Scientist: The target is an MmcQ/YjbR family DNA-binding protein from Actinomycetes.

Target sequence: MTTESEWRAAAESLPEVTERPAWGMTCYRVRDKIFTSMDPDEPETVGVAVDKGERAALLAGEPEKYFVKEGHDDNYHWMRVRLTEVGAEELREVLEDAWRLKAPKRVVRTWEEGREGAVGG

Starting minibinder sequence: MSREARELLEELERDLRPFSDSTRDDLRKLLQRTLAEAPEELKAEVVREFISSVRAKAAGKITMFDLFARLSEIEDRVEAQ

Computed backbone of the complex, before any changes:
């Protein structure tokens, strides 16, 4: 189970992330591109950007955690995550993947190179 | 821009009245960006898809996240043209 506060902390831990509302939602952005959001009409759920192949695997393997709603187009690059069903570490990994999809390639490369040099630390 | 597309834009503006100023501005920015990329012959269809999505949200059939996701994918399809 992961709280909204933990979702916020995880999003804010990523490079060049800002919070700025849009669409009546809390939105986290990298270089002004939204990669995760919380809609007040869907408490304890967050939306995340996601690769379609990865989404298909997650929806099939862990439908209690990851889902799309009726009427969702399979071509959309978004899914929903149930915060009540995921741990904080798992959510962090999902958010990293979402951030990676929306961040400029150079920003991602710099971040990943820093992580390789700091592996184990 | 065609007469049909201009009339649809007026219709969309009326459909946006129930939304906050901030949400209307978010939608207008996305629409303007999408229309700038769209070939002239597709612009009316773009506006129709926006209207359909906005009406679905206003009718309570989809959430704000679903509205954002639908409109974002319309832009992606247009950019792929």

Colleague: Every structure and binding outcome here is a computed prediction, with no measurement behind it.

Scientist: Is K to Y at position 57 of the binder something I'd regret ordering?

Colleague: Probably; predicted binding gets worse. The binder's K57, in helix 3, has no steady contact with the target, so the contacts don't explain the loss. The candidate has no reliable bound structure, and the start remains the parent sequence.

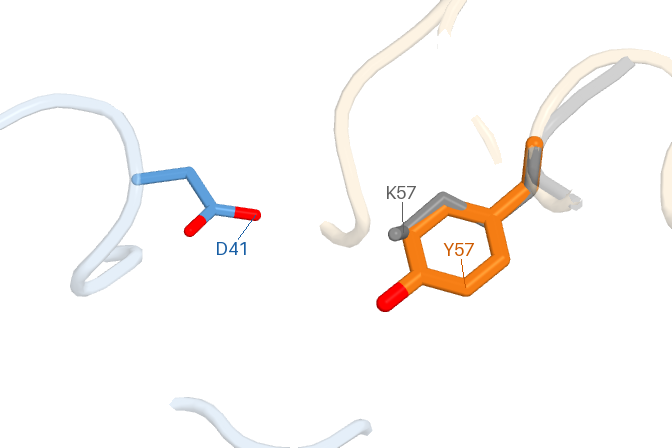
K to Y at position 57, overlaid on the parent's pose, with the old side chain gray, the new one orange and target D41 blue. The close-ups each come from a single predicted structure, whose polar contacts are dashed; the text counts only contacts that most of the models share.

Scientist: Would ordering T to D at position 63 give me a better binder?

Colleague: Yes, a far better one is predicted. In a binder loop, T63 hydrogen-bonds to target E42 and R80. D63 forms salt bridges with target K69 and R80, which likely outweigh having the negative E42 nearby. Elsewhere, binder R70 gains a hydrogen bond to target Y76, binder S72 settles against target W78, and binder K29 comes near the similarly charged target R20. This becomes the parent sequence.

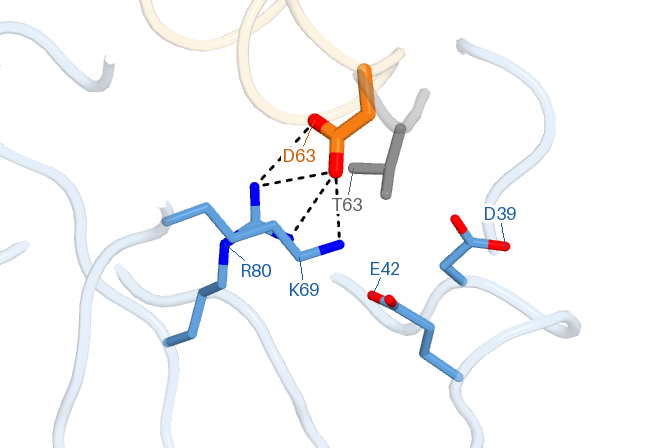
T to D at position 63, with target D39, E42, K69 and R80.

Scientist: Is binding lower or higher after R to V at position 70?

Colleague: Much lower, as modelled. R70, in binder helix 4, lies against target Y76 and hydrogen-bonds to it. Valine's short side chain cannot make that bond, a plausible cause, though the candidate's placement is uncertain.

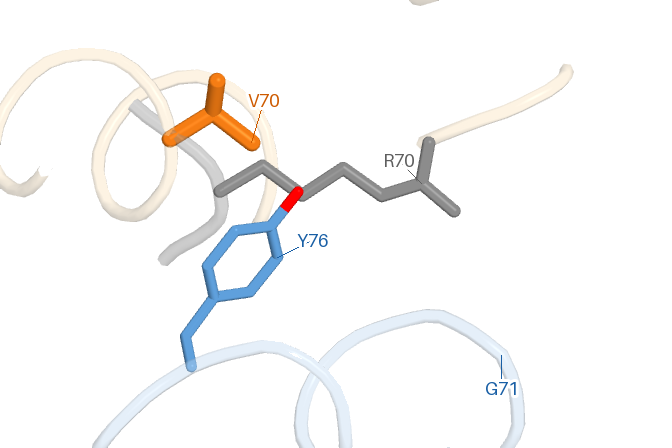
R to V at position 70, with target G71 and Y76.

Scientist: Is binding preserved, improved, or reduced following D to W at position 26?

Colleague: Predicted binding is greatly reduced. D26, in binder helix 2, touches target A22 and W23 and hydrogen-bonds to the W23 backbone. Tryptophan keeps only the packing against W23, and binder R33 loses its salt bridge to target D32. Added bulk seems a poor substitute for these polar contacts.

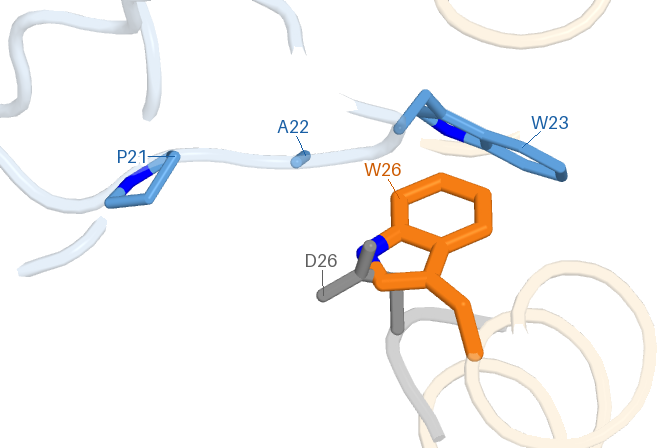
D to W at position 26, with target P21, A22 and W23.

Scientist: Would I regret ordering L to R at position 67?

Colleague: Probably; binding is expected to get far worse. L67, in binder helix 4, is one of several nonpolar side chains around target W23. The candidate cannot be placed reliably, but a charge likely sits poorly in that greasy cluster.

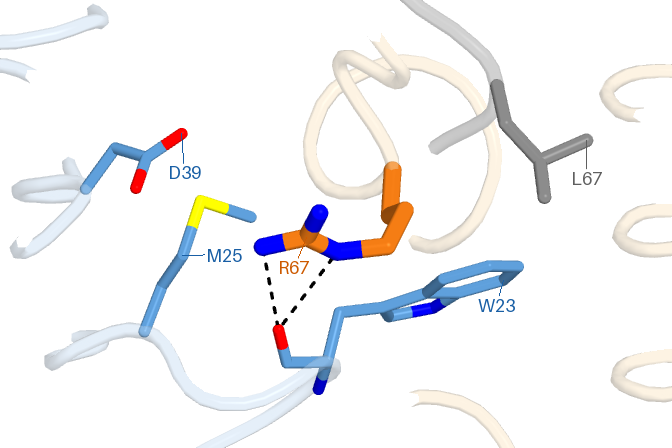
L to R at position 67, with target W23, M25 and D39.

Scientist: Would E to H at position 73 give me a better binder than I have now?

Colleague: No, a roughly equivalent one is predicted. E73, in binder helix 4, rests against target Y76 and H77, hydrogen-bonding to the latter's backbone and side chain. Histidine instead touches target N75 and Y76, perhaps offsetting the lost bonds. The parent sequence stays.

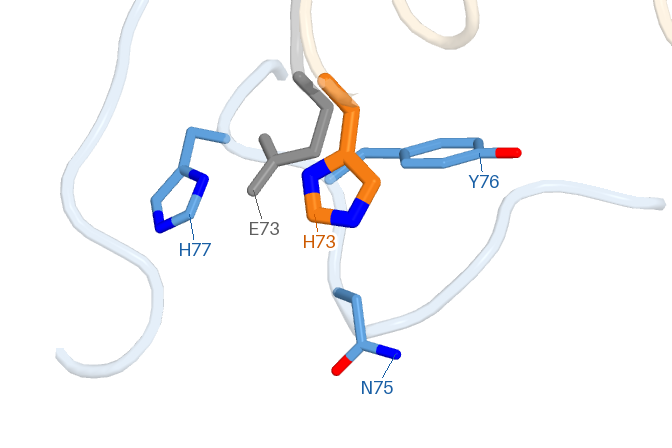
E to H at position 73, with target N75, Y76 and H77.

Scientist: Does binding come out lower or higher with R to I at position 70?

Colleague: Far lower in the prediction, with no dependable bound arrangement. Isoleucine offers more nonpolar surface than valine, yet it too cannot replace arginine's hydrogen bond to target Y76. Both also branch close to the backbone, which may suit the helix less well.

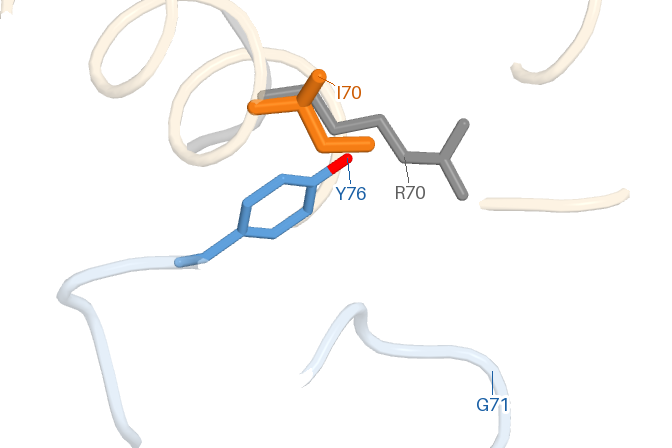
R to I at position 70, overlaid on the parent's pose, with target G71 and Y76.

Scientist: Does E to Y at position 79 preserve, improve, or reduce binding?

Colleague: It sharply reduces predicted binding. E79, in binder helix 4, forms a salt bridge with target K33. Neutral tyrosine cannot supply that charge pairing, which may be the cause, though where this candidate sits is unclear.

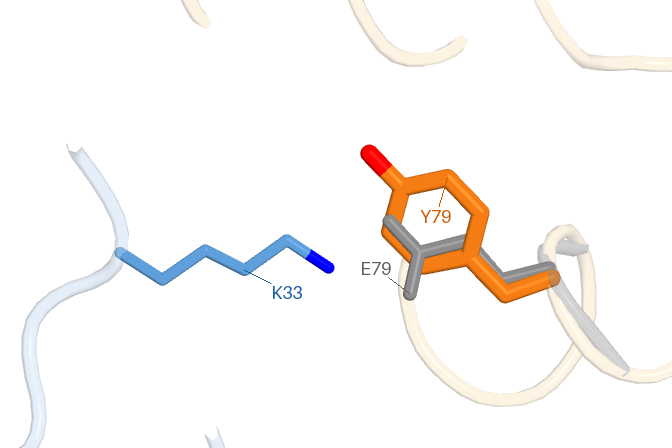
E to Y at position 79, overlaid on the parent's pose, with target K33.

Scientist: Is D to W at position 66 an edit I'd regret, binding-wise?

Colleague: Probably; computed binding gets much worse. D66, in binder helix 4, has a salt bridge with target R80 and a hydrogen bond to target H72. Tryptophan keeps the hydrogen bond and lies against target K69, H72 and Y76, but the bridge goes. Binder L67 and S72 also lose their packing against target W23 and W78, respectively, so the new contacts apparently cost more than they bring.

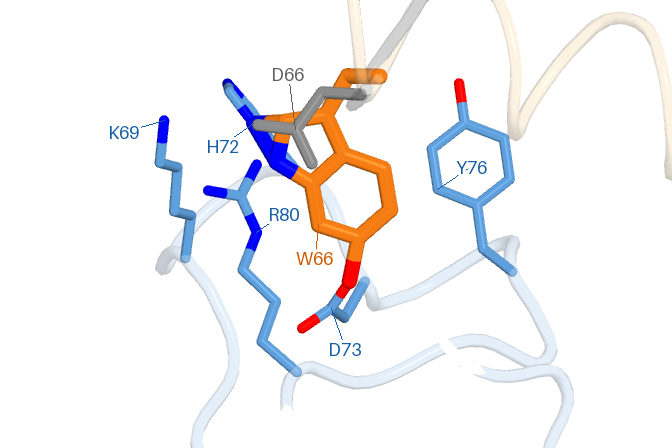
D to W at position 66, with target K69, H72, D73, Y76 and R80.

Scientist: Would ordering L to P at position 27 get me a better binder?

Colleague: No, a far worse one is expected. L27, in binder helix 2, presses against target W23. No trustworthy complex emerges, but proline lacks the backbone hydrogen a helix needs, so it may distort the helix as well as remove leucine's contact.

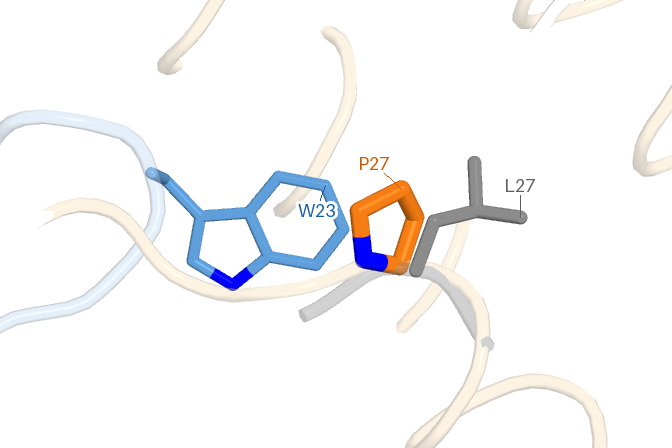
L to P at position 27, overlaid on the parent's pose, with target W23.

Scientist: Is binding lower or higher after D to Y at position 66?

Colleague: It is predicted to be much lower. Tyrosine hydrogen-bonds to target D73 and touches target Y76, giving up aspartate's links to target H72 and R80. Both aromatic replacements lose the R80 salt bridge, suggesting that a compact negative side chain matters here.

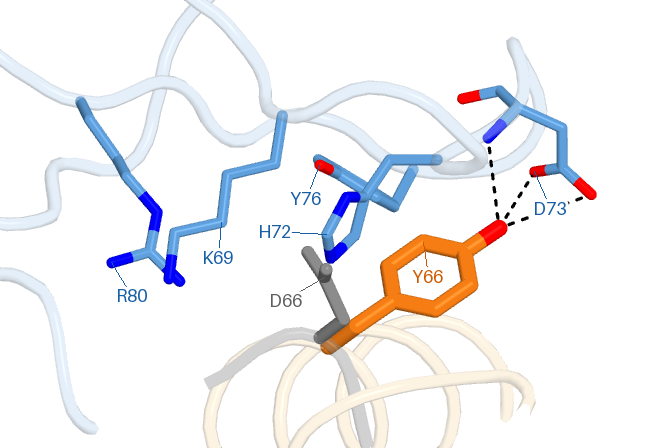
D to Y at position 66, with target K69, H72, D73, Y76 and R80.

Scientist: Is binding preserved, improved, or reduced following R to F at position 70?

Colleague: Heavily reduced, in the prediction, and the bound geometry is uncertain. Phenylalanine could in principle stack against target Y76, but it fares like valine and isoleucine. Arginine's polar, charged tip therefore seems important, beyond simple packing.

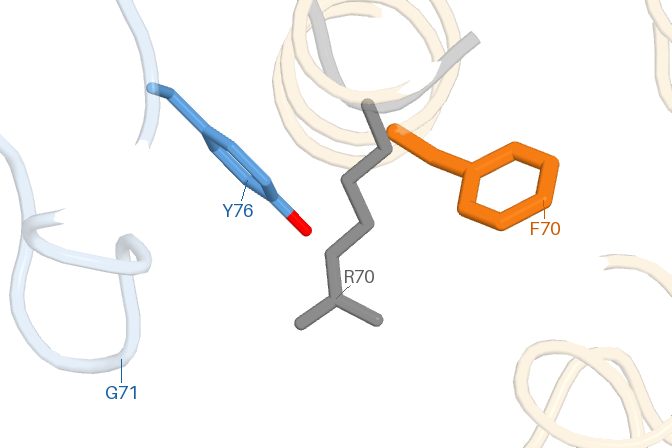
R to F at position 70, overlaid on the parent's pose, with target G71 and Y76.

Scientist: Would I regret ordering E to W at position 79?

Colleague: Probably; modelled binding gets far worse, with no convincing placement on the target. As with tyrosine, a bulky neutral ring replaces the acid that pairs with target K33, again suggesting that this salt bridge matters.

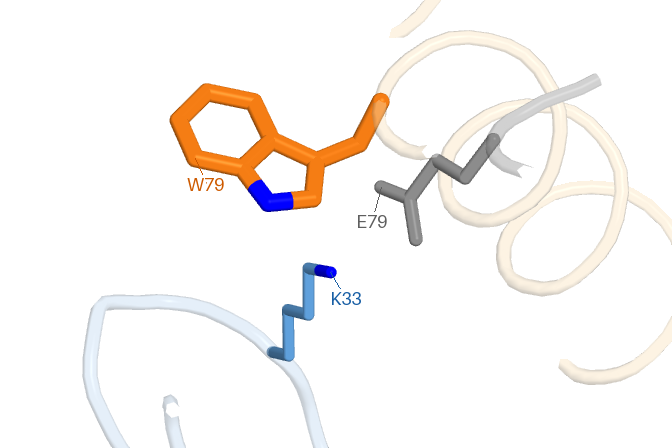
E to W at position 79, with target K33.

Scientist: Would E to S at position 73 give me a better binder?

Colleague: Yes, a better one is predicted. Serine keeps the contact with target Y76 and the hydrogen bond to the target's H77 backbone, while dropping glutamate's other H77 contacts. A small side chain may make that backbone bond, which histidine lacks, at less cost in lost flexibility. This edit joins D63 in the parent sequence.

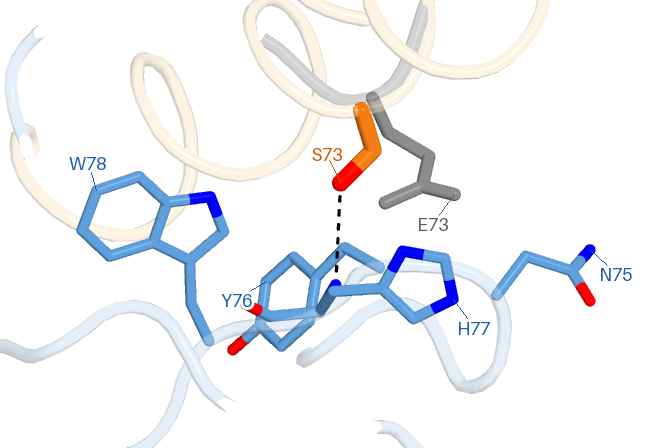
E to S at position 73, with target N75, Y76, H77 and W78.

Scientist: Is binding lower or higher with D to V at position 26?

Colleague: Far lower, as computed, and the candidate has no reliable position on the target. Valine's side chain cannot make aspartate's hydrogen bond to the target's W23 backbone. Since small and large nonpolar replacements both fare badly, that bond likely matters more than size.

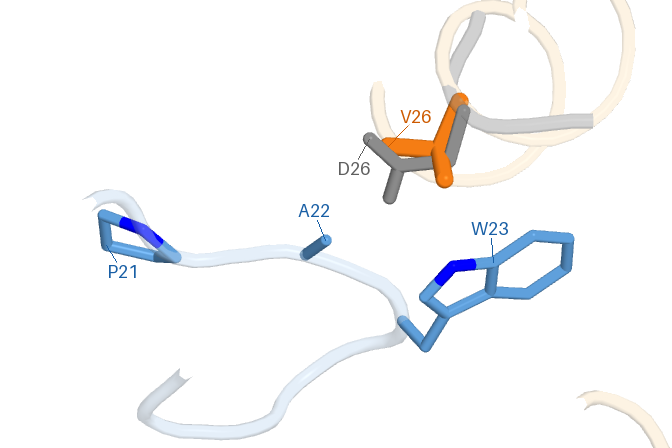
D to V at position 26, overlaid on the parent's pose, with target P21, A22 and W23.

Scientist: Does K to E at position 29 preserve, improve, or reduce binding?

Colleague: It improves predicted binding. K29, in binder helix 2, puts a positive charge near target R20. Glutamate forms a salt bridge there, presumably turning repulsion into attraction. Binder D76 also gains a hydrogen bond to target H77, although binder L30 and F68 lose touch with target W23 and M25, respectively. The parent sequence takes on this edit too.

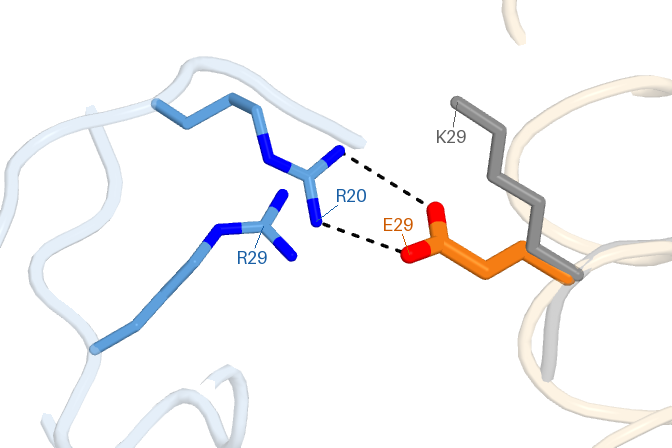
K to E at position 29, with target R20 and R29.

Scientist: Is S to R at position 72 something I'd regret ordering?

Colleague: Probably; expected binding gets much worse. S72, in binder helix 4, nestles against target W78 and hydrogen-bonds to it and to target K102. Arginine may crowd that spot and repel the lysine, though the modelled complex is too uncertain to show it.

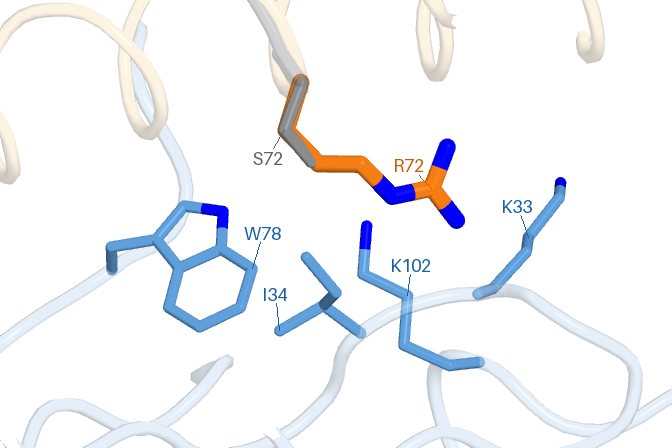
S to R at position 72, overlaid on the parent's pose, with target K33, I34, W78 and K102.

Scientist: Would ordering F to I at position 65 give me a better binder?

Colleague: No, a worse one is predicted. F65, in binder helix 4, fits against target M25, G47, W78 and R80. Isoleucine retains M25 and R80 and picks up target D39, but loses G47 and W78. The larger, flat ring probably fills this site better, and it stays.

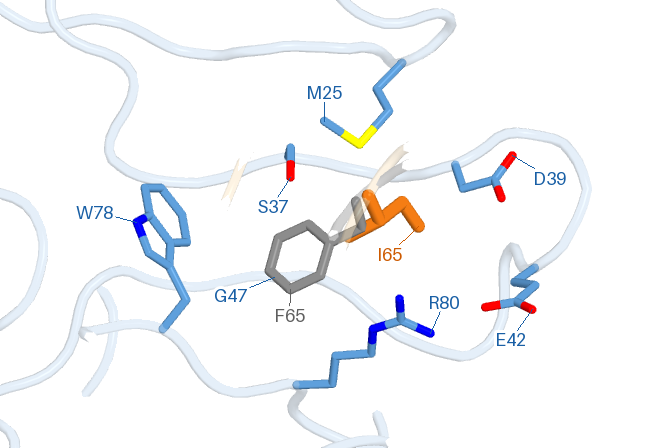
F to I at position 65, with target M25, S37, D39, E42, G47, W78 and R80.

Scientist: Which candidate is best overall?

Colleague: The one combining T to D at position 63, E to S at position 73 and K to E at position 29. It is predicted to bind far better than the start, and its interface is modelled with confidence.

Its sequence: MSREARELLEELERDLRPFSDSTRDDLRELLQRTLAEAPEELKAEVVREFISSVRAKAAGKIDMFDLFARLSSIEDRVEAQ

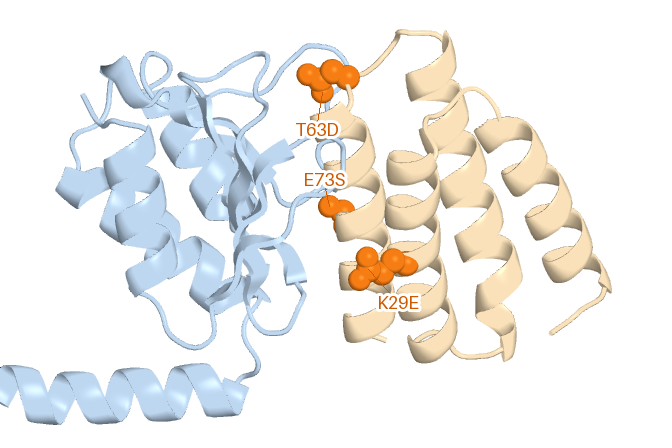
The whole final complex, with the target pale blue, the binder pale orange and the side chains that differ from the start as orange spheres.

Scientist: So what does this target want from a binder?

Colleague: The predictions favor a largely nonpolar core around two target tryptophans. Binder T23, L27, M64, L67, F68 and L71 surround target W23, while binder F65, F68 and A69 cover target W78, with phenylalanine preferred over isoleucine at position 65.

Around that core, they favor binder acids facing the target's positive charges: E29 with target R20, D63 with target K69 and R80, D66 with target R80, D76 with target K102, and E79 with target K33. They also favor specific hydrogen bonders on the binder: D26 for the target's W23 backbone, small serines at positions 72 and 73, and R70, which in the final complex bonds to the backbone of target G71.

They argue against swapping the binder's D26, D66, R70 or E79 for nonpolar or aromatic residues, putting a charge into the cluster around target W23, placing proline in helix 2, or setting positive side chains beside the target's own.